An arginine on one helix of the target, a MarR family transcriptional regulator from Roseobacteraceae, meets the starting minibinder in two ways: nonpolar side chains rest against it, and an acidic one pairs with its charge.

Target sequence: MNRDLHARRSAFNDVSRMRSMLFDRMIAPHGITMSQAWLLTQLFIEDDLTQSELAQRMHVGTVAVGGTLNRLEAQGLVERRTDSVDKRAKRVRLTPAAVPVGRAMARCEREINRITYGDIDEGELDAMFATLFRIRENLRAALDAGGADRAVSAPAAS

Starting binder sequence: MSFKERAERRIEELEEEFRRAGGGSAEEEAIRALRRALEESDDLEEFALSAFPGIFGIANNLPDRRLSRALKASYFELIDELDAEE

That arginine is the target's R103. Near it lie the nonpolar F44, L94, P96 and V99, and the site also includes the acidic stretch E46, D47 and D48. The binder faces this surface with helices 3 and 4. Each variant is made from, and compared with, the best design so far, called the working design. All structures and binding outcomes here are computational estimates, and none has been measured.

## Variant 1

Q: What happens when the binder takes E45Q in helix 3 and A73V in helix 4?

A: The pair is predicted to impair binding. E45 only grazes the target's R103, whereas Q45 hydrogen-bonds to it. V73 brushes the target's I45, where A73 has no lasting contact. Removing a negative charge near an arginine may cost something, but the effects of the two mutations cannot be separated.

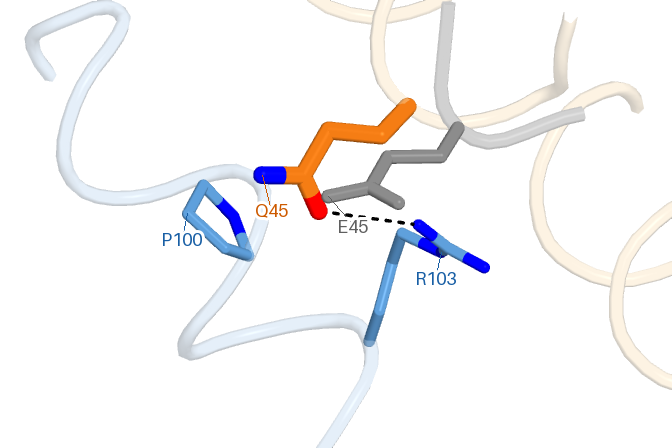
E45Q with the target's P100 and R103, showing the old side chain in gray, the new one in orange and target residues in blue. These views use one predicted model apiece and draw its polar contacts as dashes; the discussion ignores those that don't recur across predictions.

## Variant 2

Q: How does the binder fare with E45S alone?

A: It is less likely to bind, by the model. Serine turns a marginal contact with the target's R103 into a hydrogen bond, but elsewhere the binder's R65 loses its salt bridge to the target's D48. That loss may matter more than the local change.

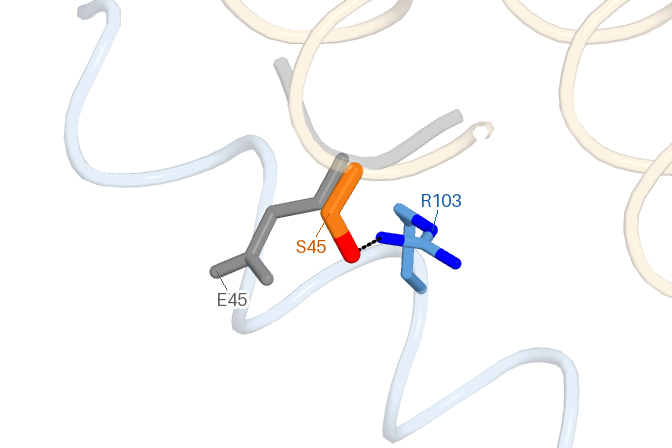
E45S beside the target's R103.

## Variant 3

Q: What do Y75W and F76L do in the binder's helix 4?

A: They are computed to be strongly unfavorable. In the working design, F76 nestles against the target's F44 and L94, and Y75 skims its V99. The variant cannot be placed reliably on the target. Leucine may fill the phenylalanine's space poorly, or tryptophan may be too bulky, and either could be responsible.

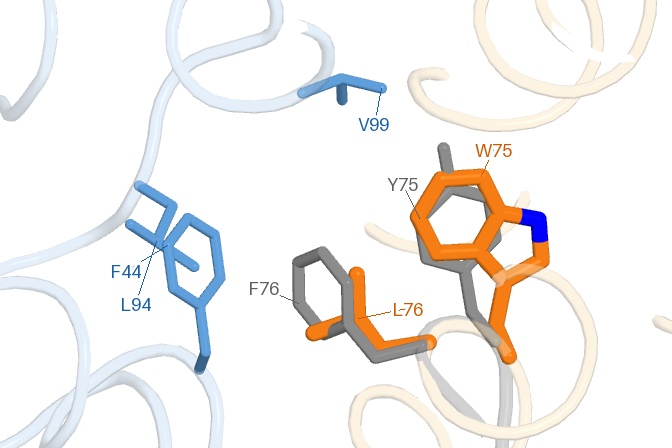
Y75W and F76L overlaid on the working design's pose, with the target's F44, L94 and V99.

## Variant 4

Q: L44Q puts a polar amide in the binder's helix 3. What follows?

A: The mutation is predicted to impair binding severely. L44 lies against the target's R103, and with Q44 no dependable arrangement of the complex emerges. Arginine has a hydrocarbon stem beneath its charged tip, and leucine probably suits that surface better than glutamine does.

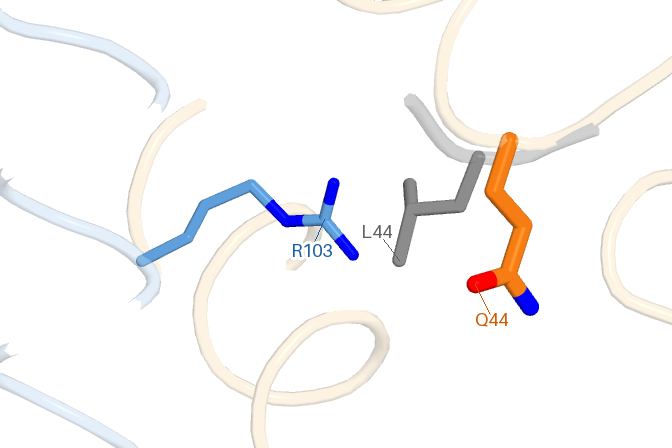
L44Q overlaid on the working design's pose, with the target's R103.

## Variant 5

Q: What is the effect of R65W in the binder's helix 4?

A: The variant is far less likely to bind, by the model. R65 forms a salt bridge with the target's D48, though it also sits near the target's positive R91. With tryptophan, the binder's position becomes uncertain. Any relief from repulsion seems to be outweighed by the lost charge pair or the ring's bulk.

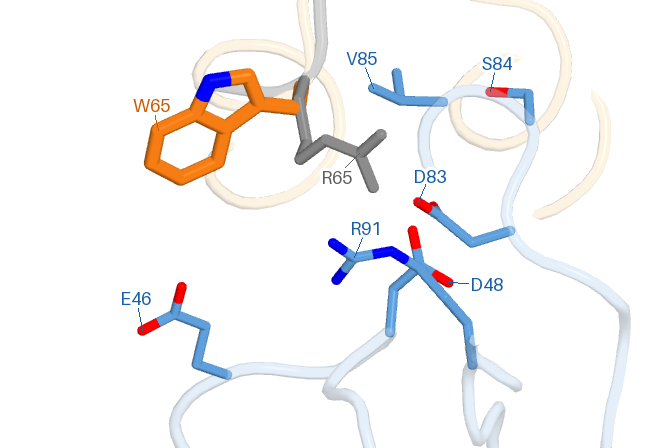
R65W overlaid on the working design's pose, with the target's E46, D48, D83, S84, V85 and R91.

## Variant 6

Q: A48L enlarges a side chain in the binder's helix 3. How does it fare?

A: It is computed to be unfavorable. A48 makes only glancing contact with the target's V99 and R103. L48 presses against R103, and the binder's E45 gains a salt bridge to the same arginine. These added contacts do not explain the setback.

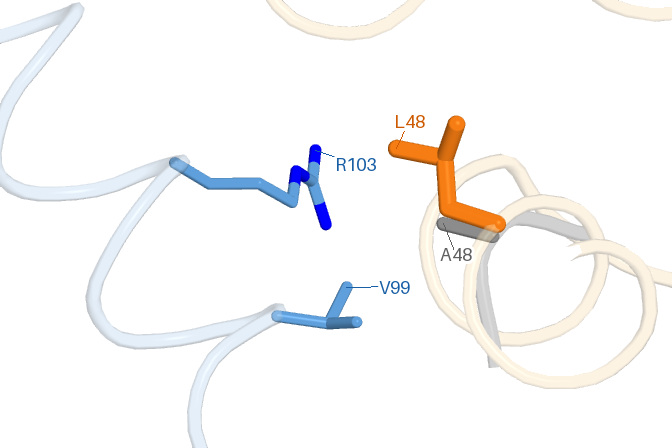
A48L with the target's V99 and R103.

## Variant 7

Q: What comes of reversing a binder charge with R65E?

A: The reversal is predicted to impair binding greatly. Glutamate might attract the target's R91, but it cannot replace the arginine's salt bridge to the target's D48 and would tend to repel that residue. No trustworthy pose is found. Taken with R65W, this suggests that the position needs a positive charge or arginine's particular shape.

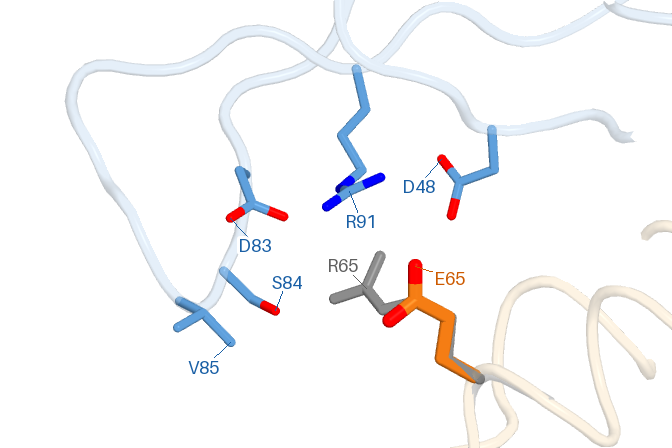
R65E overlaid on the working design's pose, with the target's D48, D83, S84, V85 and R91.

## Variant 8

Q: What does P53E do in the binder's helix 3?

A: It is predicted to improve binding, and the variant becomes the working design. P53 has no consistent target contact, while E53 rests against the target's P96. The gain comes even though the binder's D83 loses its salt bridge to the target's R110. Proline lacks the backbone hydrogen that helices use for bonding, so its removal may matter as much as the new contact.

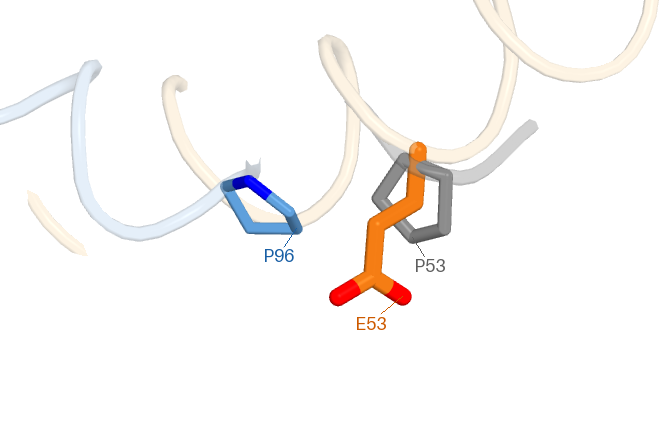
P53E beside the target's P96.

## Variant 9

Q: With P53E in place, how does the binder respond to E45S?

A: Predicted binding is essentially unchanged, and the mutation is not kept. Serine again replaces a faint contact with the target's R103 by a hydrogen bond. This time no salt bridge is lost elsewhere, which may be why the earlier penalty disappears. The same mutation can behave differently in a slightly different design.

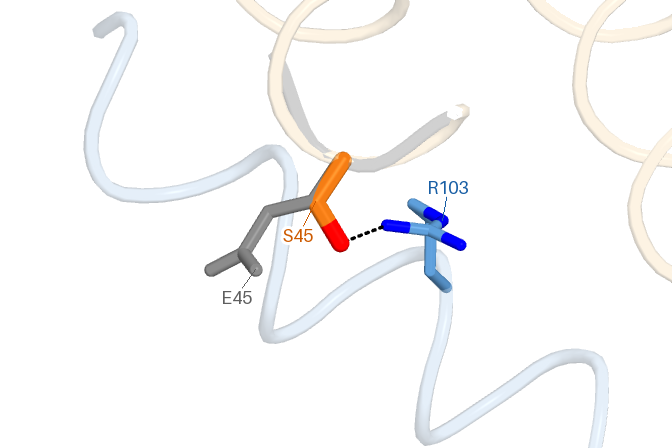
E45S with the target's R103.

## Variant 10

Q: E45D shortens this binder side chain but keeps its charge. What is the result?

A: It is computed to be about neutral, so E45 stays. Aspartate forms a salt bridge with the target's R103, which glutamate hardly reaches, and the binder's A48 also settles against that arginine. A new charge pair can bring little, perhaps because both partners must give up interactions with water.

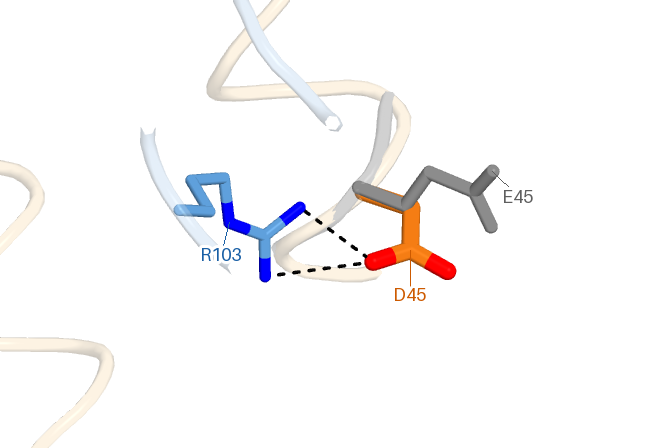
E45D beside the target's R103.

## Variant 11

Q: What happens with D80F and D83E, near the end of the binder's helix 4?

A: The variant is more likely to bind, by the model, and both mutations join P53E in the working design. D80 only skirts the target's A106 and R110, whereas F80 sits against its F44, G102 and A106. The binder's D83 has a salt bridge to the target's R103. The longer E83 lies along both R103 and R107, pairs with their charges, and makes a backbone hydrogen bond with the target's R110.

Elsewhere, the binder's R69 gains hydrogen bonds to the backbone of the target's D47 and D48, while nearing the like charge of its R91. The binder's F56 and A84 lose their packing against the target's D47 and R110, respectively. Covering nonpolar surface and extending the acid's reach are both plausible benefits, but neither mutation is tested alone.

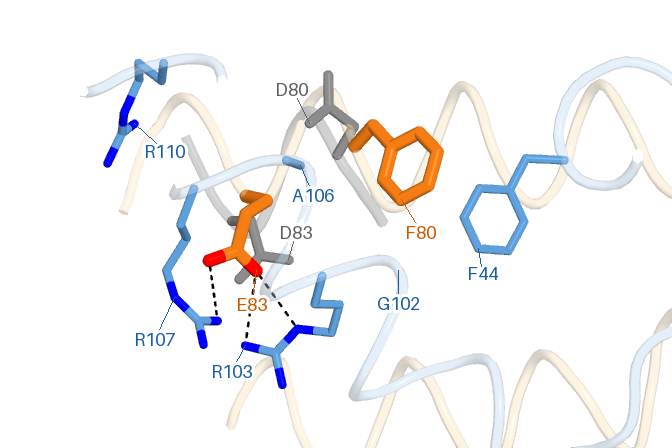
D80F and D83E with the target's F44, G102, R103, A106, R107 and R110.

## Variant 12

Q: How does Y75L, which removes a ring from the binder's helix 4, turn out?

A: It is predicted to leave binding about the same, and Y75 is retained. In the working design, tyrosine now leans on the target's V99, while leucine finds no stable partner. The binder's F56 picks up contacts with the target's D47 and L94, which may compensate. The tyrosine contact appears dispensable.

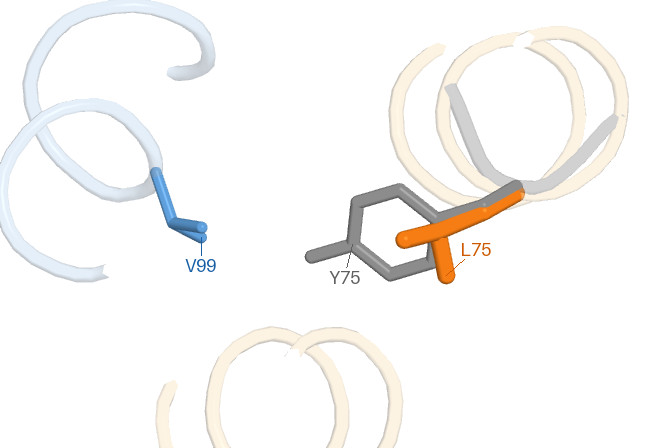
Y75L beside the target's V99.

## Variant 13

Q: What does A48L do in a binder that now carries P53E, D80F and D83E?

A: It is again predicted to impair binding. As before, leucine turns alanine's light contact into packing against the target's R103, and the binder's E45 gains a salt bridge there. The binder's E83 also reaches the target's A106, but F80 loses contact with the target's G102. Two similar outcomes suggest that bulk here disturbs the fit of neighboring residues.

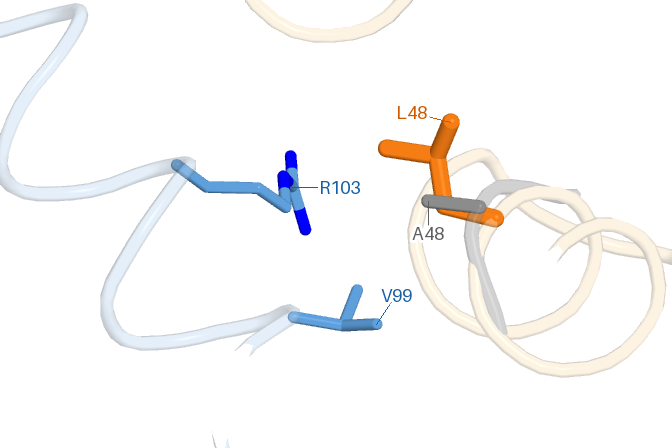
A48L beside the target's V99 and R103.

## Variant 14

Q: What follows from combining F52M in the binder's helix 3 with Y75H in helix 4?

A: The combination is computed to be highly unfavorable. F52 spans the target's L94, T95, P96 and V99, and methionine keeps all but L94. H75 gives up tyrosine's contact with V99. The binder's L44 and N60 also come away from the target's R103 and R93, respectively. Since Y75L loses the V99 contact at no evident cost, F52M is the likelier cause, although histidine could carry its own penalty.

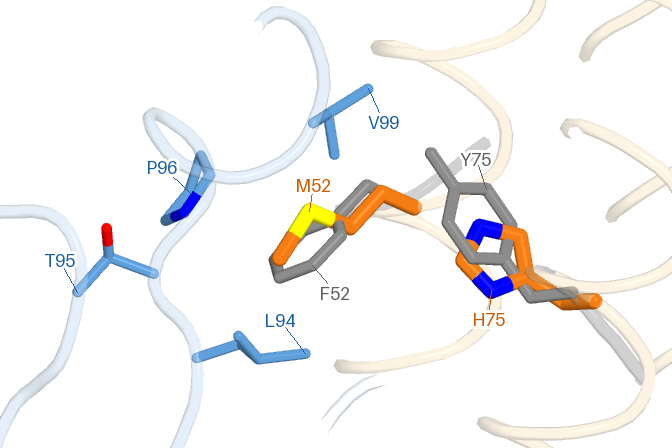
F52M and Y75H with the target's L94, T95, P96 and V99.

## Variant 15

Q: E53R and N60D alter the charges on the binder's helix 3. What is their effect?

A: The variant is about as likely to bind, by the model, and neither mutation is carried forward. E53 is by now only just in reach of the target's P96, and R53 has no persistent contact. N60 rests on the target's R93, while D60 forms a salt bridge with it. The effects may cancel, or both may be small, which would fit the idea that position 53 benefits mainly from losing proline.

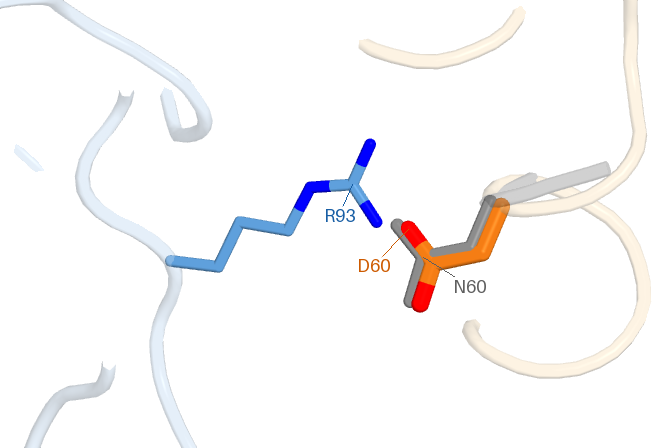
N60D beside the target's R93.

## Variant 16

Q: How does the binder fare with A48I and F52H, a turn apart in helix 3?

A: It is much less likely to bind, by the model. I48 presses on the target's R103, which alanine only brushes. H52 keeps phenylalanine's contacts with the target's P96 and V99 but loses L94 and T95. The binder's L44, L49 and F80 part from the target's R103, V99 and F44, respectively. New contacts from its E45 and F80 to the target's R103, and from A84 to the target's R110, do not make up the difference. Both bulk at 48 and a smaller, polar ring at 52 may contribute.

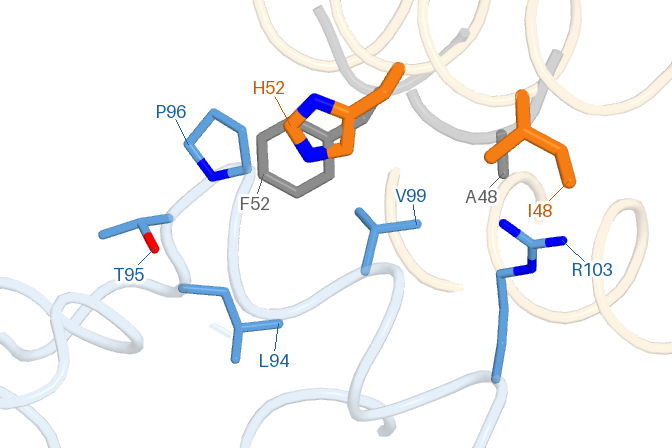
A48I and F52H with the target's L94, T95, P96, V99 and R103.

## The final design

The best design overall is variant 11, carrying P53E, D80F and D83E. It is predicted to bind far better than the starting design, and its interface is modelled with confidence.

Final binder sequence: MSFKERAERRIEELEEEFRRAGGGSAEEEAIRALRRALEESDDLEEFALSAFEGIFGIANNLPDRRLSRALKASYFELIFELEAEE

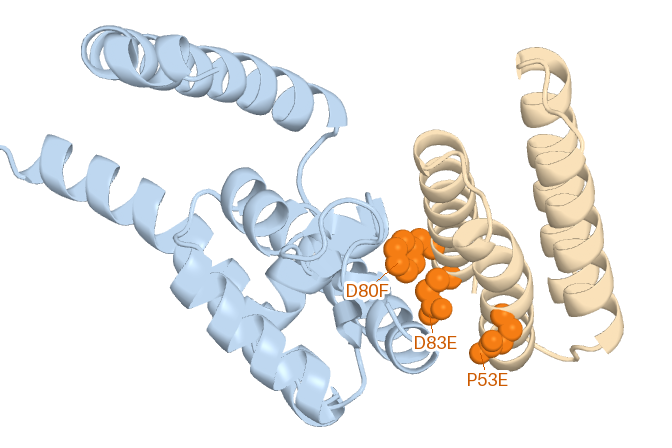
The whole final complex, with the target in pale blue, the binder in pale orange and the side chains that differ from the start as orange spheres.

## What this target wants

The predictions favor an aromatic core on the binder: F52 over the target's L94, T95, P96 and V99, F76 against its F44 and L94, and F80 against its F44, G102 and A106. The evidence for each ring comes from paired mutations. Beside them, the binder's L44 and L49 supply nonpolar contact with the target's R103 and V99.

Around this core, the predictions favor complementary charges. The binder's R69 and K72 pair with the target's E46 and D47, and its R65 pairs with the target's D48 at the start and the target's D83 in the final complex. At the other end of helix 4, the binder's E83 engages the target's R103 and R107.

The binder is also expected to do best with a small residue at 48 and without proline at 53, while extra polar bonds from position 45 bring no computed gain. The changes to avoid, by the model, are a polar side chain at 44, added bulk at 48, loss of the arginine at 65 and, less certainly, replacement of the phenylalanines at 52 and 76.